# Design review: a nanobody against a Bacteroidota DUF1858 domain-containing protein

Target sequence, possibly a single domain of the protein: MILPEITEDMLVADLVAAYPFSVAFLASRNLHCIICGEPVWGTVEELARDKHFTGDQISEMIHELKSEADKGST

Starting nanobody (VHH): QVQLVESGGGLVQAGGSLRLSCAASGFTISNAAAWWYRQAPGKEREWVAAINGGGGYTWYADSVKGRFTISRDNAKNTVYLQMNSLKPEDTAVYYCNVLKRLGPGLYENYWGQGTQVTVSA

This is the structural model for those sequences.
Amino acid sequence: MILPEITEDMLVADLVAAYPFSVAFLASRNLHCIICGEPVWGTVEELARDKHFTGDQISEMIHELKSEADKGST
Amino acid sequence: QVQLVESGGGLVQAGGSLRLSCAASGFTISNAAAWWYRQAPGKEREWVAAINGGGGYTWYADSVKGRFTISRDNAKNTVYLQMNSLKPEDTAVYYCNVLKRLGPGLYENYWGQGTQVTVSA
């Protein structure tokens, strides 16, 4: 199975479909990717910039997402 | 007809166990991500657990880690939540959510109607 690389340019729906933990991860940062029960349209960067994240904040968040996605085996 | 149906809820004493089922009909859950959420009276809905489409990775809210296990059986078209060491604060309606990716920008998103879990002291 091949999982997509986590990038700021990926669609939010692609992110959550491949890495379902990301729904809660984003919500904890006030980035709500499910509205009225439906995934939002747009990229991770677009969602973050709508909430006034800077480029540096987005880069840090992507790094943290990748780190969380890699957590698992001892 | 197309639906997700949760079952397995009920009344249980603290320290007990329940297994919730989320059965899909009218579509297949193979390769679709799935979540369990819960909502207690007067509170916002909160995430509980998630499983990826392949079933190899699972994630849990801190409040349930070590007690709850999400799993899937694609042959039975069903997602499960095994709940052990139940506490009164686990009392809630539990909802199943499935997101199926059909292609770029093309998704099917499904919610169940919920099943009540009540944990008595």
């Amino acid at each position: 199975m091949i999982l997509p690389e986590i990038t700021e340019d990926m669609l939010v729906a692609d992110l959550v479909a491949a890495y379902p933990f990301s729904v809660a991860f984003l919500a904890s940062r006030n980035l709500h990717c499910i509205i009225c029960g439906e995934p939002v349209w747009g990229t991770v960067e677009e969602l973050a910039r709508d909430k006034h994240f800077t480029g540096d904040q987005i880069s840090e968040m992507i790094h943290e997402l990748k780190s969380e996605a890699d957590k698992g085996s001892t | 007809q197309v639906q997700l149906v949760e079952s397995g809820g009920g009344l249980v004493q603290a320290g007990g166990s329940l297994r919730l089922s989320c059965a899909a009909s009218g579509f297949t859950i193979s390769n679709a991500a799935a979540w369990w959420y819960r909502q207690a009276p007067g509170k916002e809905r909160e995430w509980v657990a998630a499983i990826n489409g392949g079933g190899g990775y699972t994630w849990y809210a801190d409040s349930v880690k070590g007690r709850f296990t999400i799993s899937r059986d694609n042959a039975k078209n069903t997602v499960y939540l095994q709940m052990n060491s139940l506490k009164p604060e686990d009392t809630a309606v539990y909802y199943c959510n499935v997101l199926k990716r059909l292609g770029p920008g093309l998704y099917e998103n499904y919610w169940g109607q919920g099943t009540q879990v009540t944990v008595s002291a």

All structures and effects described here were predicted computationally, and none was measured in an experiment. Residues are numbered sequentially along each chain, not by an antibody scheme.

## The site

The starting nanobody gathered A33 and W35 of CDR1 and A50, N52 and W59 of CDR2 around P20, in a helical part of the target. W35 also lay against target V16 and V23 and hydrogen-bonded to the P20 backbone, while W59 reached target F21 and framework W47 met target A24.

In CDR3, L99 touched target A17 and P39, R101 formed a salt bridge with target D14, and Y107 rested on target A13 and D14, hydrogen-bonding to the latter. Binder N109 and framework W111 hydrogen-bonded to the backbone of G37 in a target loop. This nanobody was the first working design, and each variant was compared with the working design of its time.

## The nonpolar surface around target A17 and P20

The CDR3 substitution L99K was predicted to weaken binding greatly. Leucine had lain against target A17 and P39, and with lysine the nanobody could not be placed reliably. A charged group was probably costly among these nonpolar side chains.

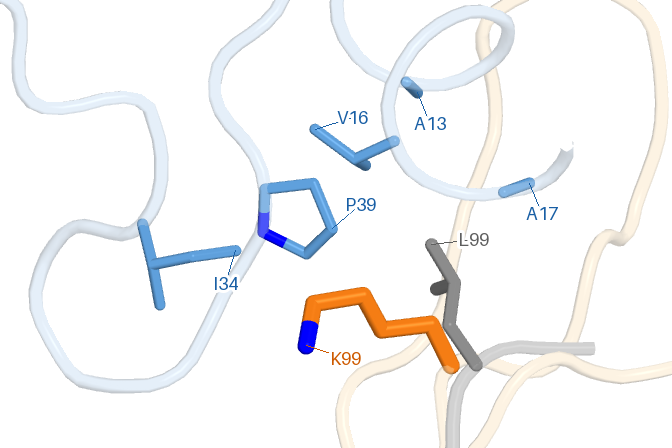
L99K overlaid on the earlier pose near target A17 and P39, with the old side chain in gray, the new one in orange and target residues in blue. Here and below, any dashes link polar atoms that lie close in one sampled model; the text goes by what most predictions agree on, which may be fewer bonds.

With W59F in CDR2, the nanobody was predicted to bind more weakly. Tryptophan had spanned target P20 and F21, whereas phenylalanine kept only F21, suggesting that the larger ring system was needed to cover both.

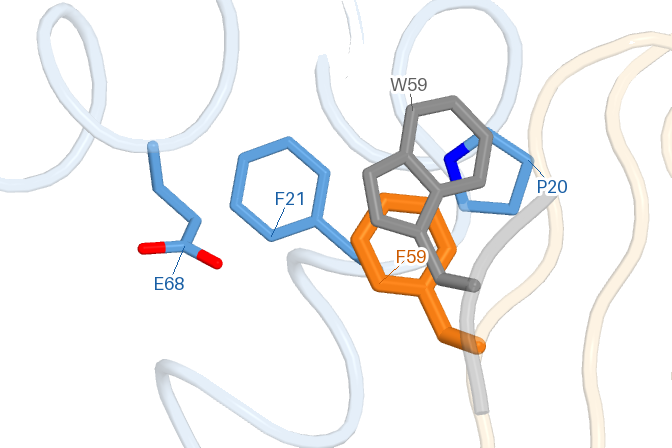
W59F beside target P20, F21 and E68.

A33N, in CDR1, was predicted to weaken binding sharply. Alanine had sat on target P20, and the variant had no dependable binding arrangement. The polar amide may have lost its contact with water without finding a hydrogen-bond partner.

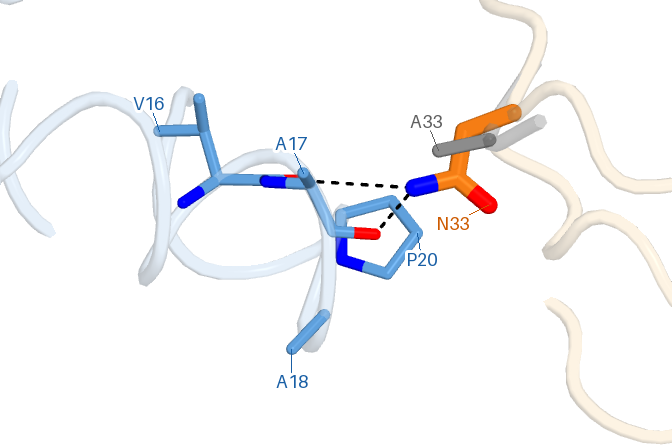
A33N with target V16, A17, A18 and P20.

## CDR3 and target W41

The G105I variant was predicted to bind much more tightly, and it became the working design. Glycine had only grazed target L11 and W41, but isoleucine settled against W41, plausibly burying hydrophobic surface on its indole ring.

The whole nanobody also shifted. Binder W47 gained contact with target F21, Y57 with target L3, and W59 with target Y19. Meanwhile L99 left target A17, Y107 lost a hydrogen bond to target D14, and W111 lost its bond to the target G37 backbone. The benefit may therefore have come from the new orientation as well as the local packing.

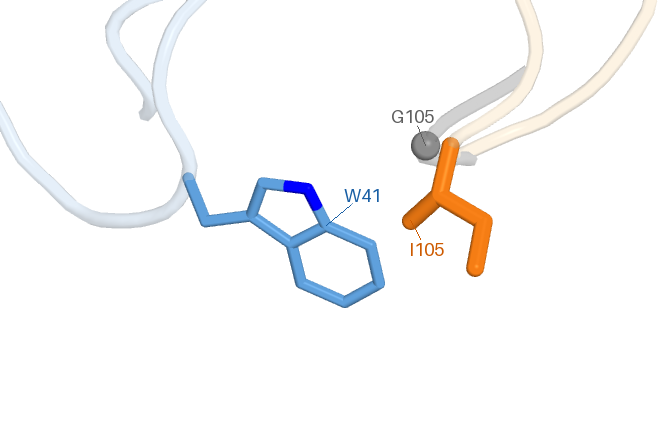
G105I beside target W41, with the earlier binder overlaid on the new pose.

## CDR2 and the neighboring loops

Y57F, in CDR2, left predicted binding essentially unchanged and was not kept. Tyrosine had hydrogen-bonded to the backbone of target M1 and leaned on L3, while phenylalanine lay against target M1, L3 and T74. Binder K65 also came near the like-charged target K71. The hydroxyl appeared dispensable, at least when the ring made additional contacts.

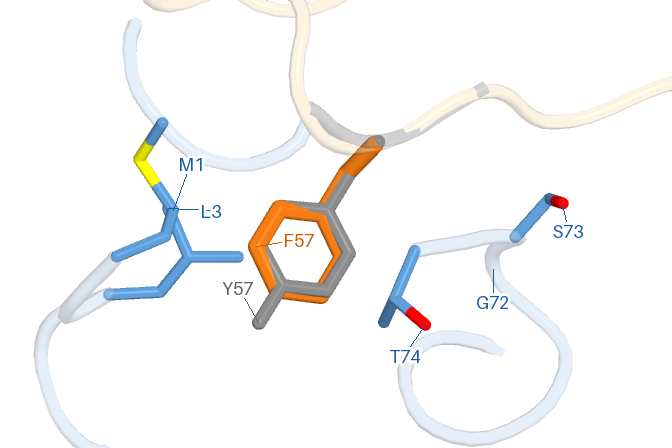
Y57F among target M1, L3 and T74.

The CDR3 substitution G103S made no appreciable difference to predicted binding, so glycine stayed. Neither residue had a steady contact with the target, which fitted the lack of effect.

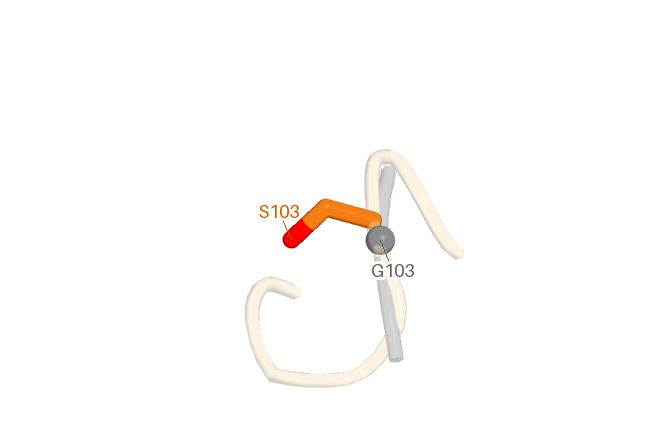
G103S, with no target residue close enough to be drawn.

A50L, in CDR2, was predicted to weaken binding severely. Alanine had fitted against target P20, and no credible complex emerged with leucine. Since both are nonpolar, the likely cause was too much bulk in a space already shared with binder W35 and W59.

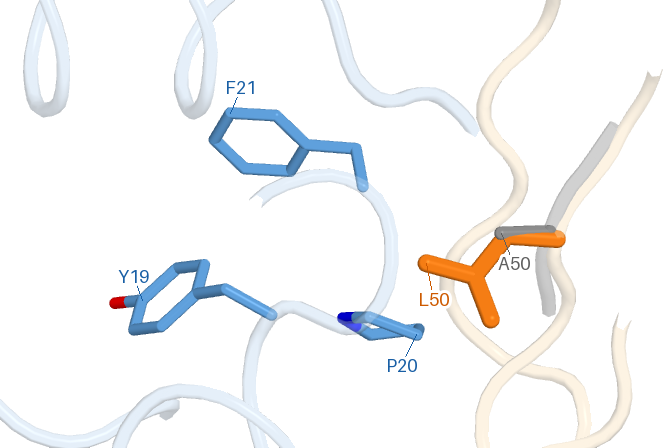
A50L overlaid on the earlier pose near target Y19, P20 and F21.

The Y57R variant was predicted to bind more weakly. Arginine gave up tyrosine's contacts with target M1 and L3 for the other end of the target chain, hydrogen-bonding to the A69 and G72 backbones and touching G72 and T74. Those bonds from a flexible side chain apparently did not make up for the ring.

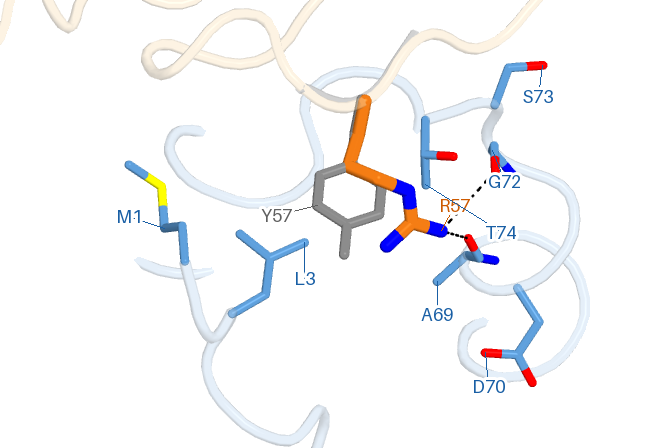
Y57R with target M1, L3, A69, G72 and T74.

In CDR1, A33V was predicted to strengthen binding, and it joined G105I in the working design. Valine kept the contact with target P20 and added A17. Elsewhere, binder N52 gained a hydrogen bond to the target A18 backbone, and binder K65 approached target K71, a potentially repulsive pairing. Valine is close to asparagine in size, so the contrast with A33N suggested a preference for compact, nonpolar side chains.

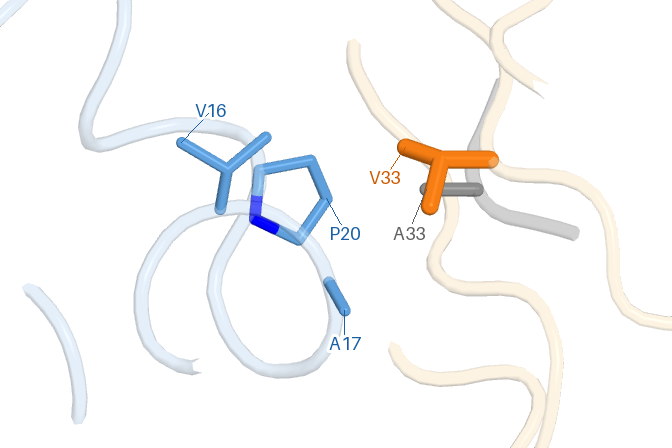
A33V beside target V16, A17 and P20.

## The target's chain ends and its P39 loop

G55T, in CDR2, was predicted to weaken binding greatly. Glycine had only brushed target M1 and T74, and threonine made firmer contact with M1, so the contacts did not explain the loss. The loop may have needed a backbone shape that glycine adopts more easily.

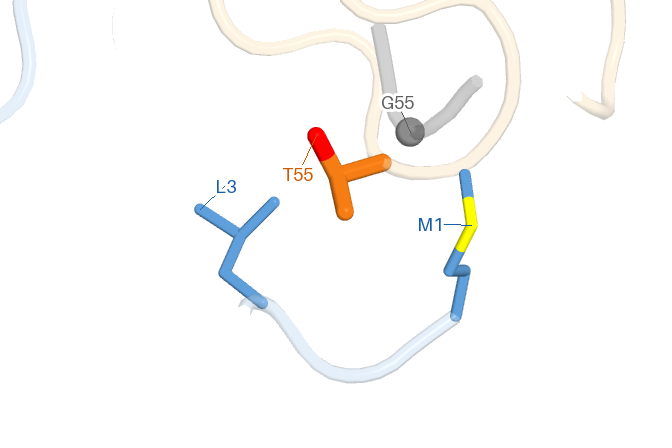
G55T near target M1 and L3.

With Y107R in CDR3, the nanobody was predicted to bind far more weakly. In the working design this tyrosine now rested on target P39, and the arginine variant had no well-defined placement. Aromatic rings pack well against proline, a fit that a flexible, charged chain probably could not reproduce.

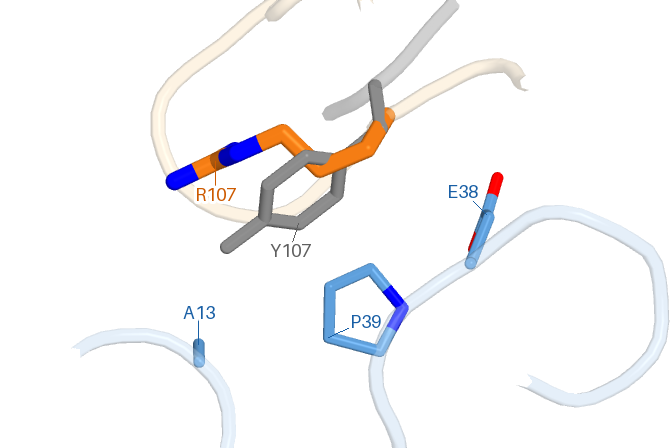
Y107R overlaid on the earlier pose near target A13, E38 and P39.

Y57R was tried again, now alongside V33, and was predicted to weaken binding by a large margin. The tyrosine by then touched target L3, S73 and T74 while bonding to the M1 backbone. Arginine contacted target L3, G72 and T74 and hydrogen-bonded to the backbones of A69, G72 and S73. However, binder T58 lost a hydrogen bond to the target S73 backbone, which may have added to the penalty, even though binder K65 moved away from target K71.

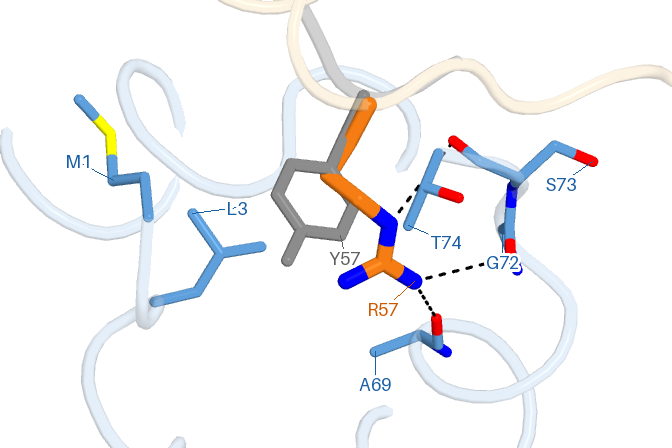
Y57R among target M1, L3, A69, G72, S73 and T74.

The CDR3 variant L99T was predicted to bind much more weakly. Leucine had still been in contact with target P39, and threonine left the binding mode uncertain. Together with L99K, this pointed to a need for a sizeable, fully nonpolar side chain.

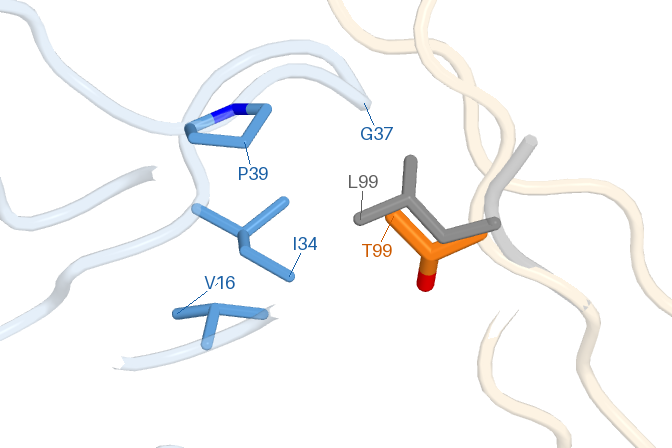
L99T overlaid on the earlier pose near target V16, I34, G37 and P39.

Back in CDR2, Y57S was predicted to weaken binding sharply. Serine scarcely reached target L3, S73 and T74 and made no bond to M1. Binder W59 picked up target A69 and binder K65 moved clear of target K71, but neither seemed to compensate for the missing ring.

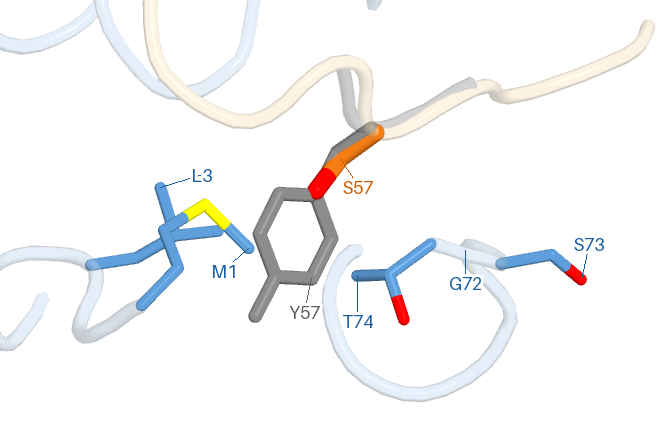
Y57S with target M1, L3, S73 and T74.

Y57L gave a variant predicted to bind far more weakly. Leucine retained target L3 and T74 but lost S73 and the bond to M1. Binder W59 also parted from target L3, and binder K65 from target K71. Hydrophobicity alone thus seemed insufficient: of the replacements tried here, only aromatic phenylalanine had matched tyrosine.

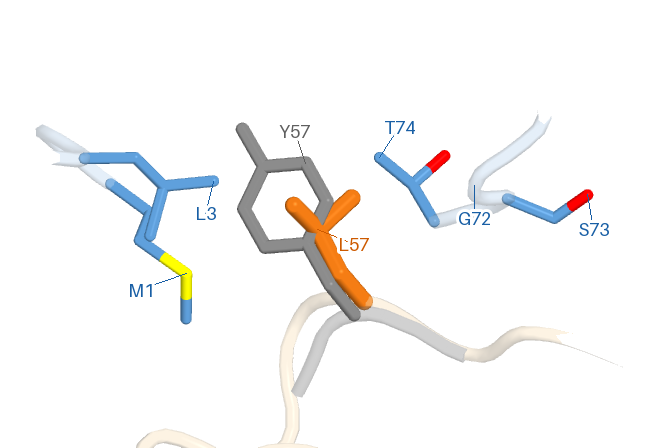
Y57L beside target M1, L3, S73 and T74.

Y107H, in CDR3, was predicted to weaken binding greatly. Tyrosine had covered target P39, whereas histidine yielded no trustworthy complex. Its smaller, more polar ring was presumably a poor partner for the proline.

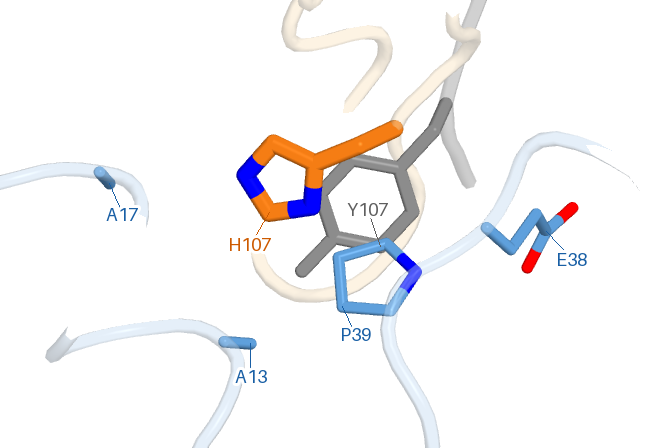
Y107H with target A13, A17, E38 and P39.

## CDR2 beside target M1 and A18

Predicted binding stayed about the same with G54D, which was not carried forward. Glycine and aspartate both made only glancing contact with target M1, so the added charge probably remained in solvent.

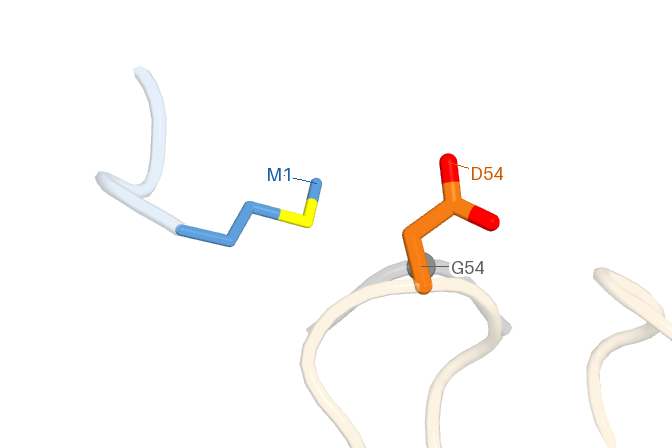
G54D near target M1.

The N52I variant was predicted to bind much more weakly. Asparagine had touched target A18 and P20 and hydrogen-bonded to the A18 backbone, and with isoleucine no reliable arrangement was found. The isoleucine side chain cannot make that bond, and its branching may also have crowded the site.

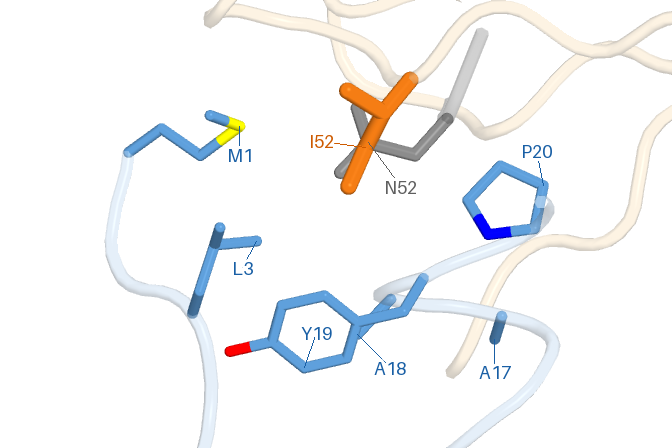
N52I beside target A17, A18, Y19 and P20.

## The interface as a whole

The best design carried A33V and G105I and was predicted to bind much more tightly than the starting nanobody, with a confidently modelled interface.

Final sequence: QVQLVESGGGLVQAGGSLRLSCAASGFTISNAVAWWYRQAPGKEREWVAAINGGGGYTWYADSVKGRFTISRDNAKNTVYLQMNSLKPEDTAVYYCNVLKRLGPILYENYWGQGTQVTVSA

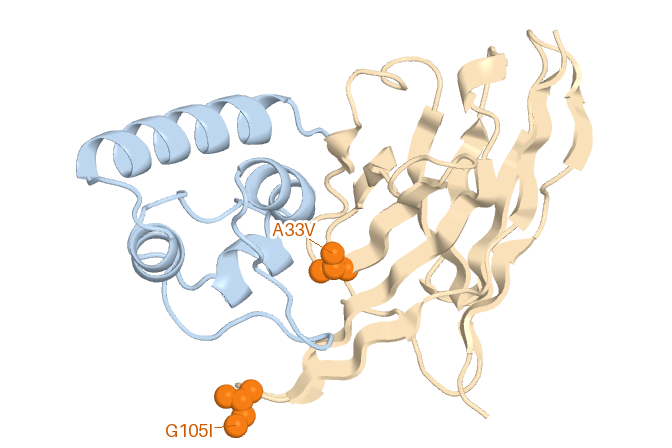
The final complex, with the target in pale blue, the binder in pale orange and the A33V and G105I side chains as orange spheres.

The predictions favored a close, largely nonpolar fit around target P20. On the binder, that meant valine at 33, a small alanine at 50, the broad tryptophan ring at 59, and asparagine at 52 to bond with the target A18 backbone. In CDR3 they favored isoleucine at 105 against target W41, with leucine at 99 and tyrosine at 107 against target P39. Near the target's chain ends they favored an aromatic ring at binder position 57 and glycine at 55. Binder W35, W47, R101 and N109 contacted the target in both the starting and final designs, but their contributions were never tested by substitution.

The changes to avoid, according to the predictions, were polar or charged side chains at the nonpolar contacts of binder positions 33, 99 and 107, extra bulk at 50 or 55, a smaller ring at 59, and loss of the ring at 57 or the amide at 52. Positions 54 and 103 each tolerated the one polar substitution tried, without a predicted gain.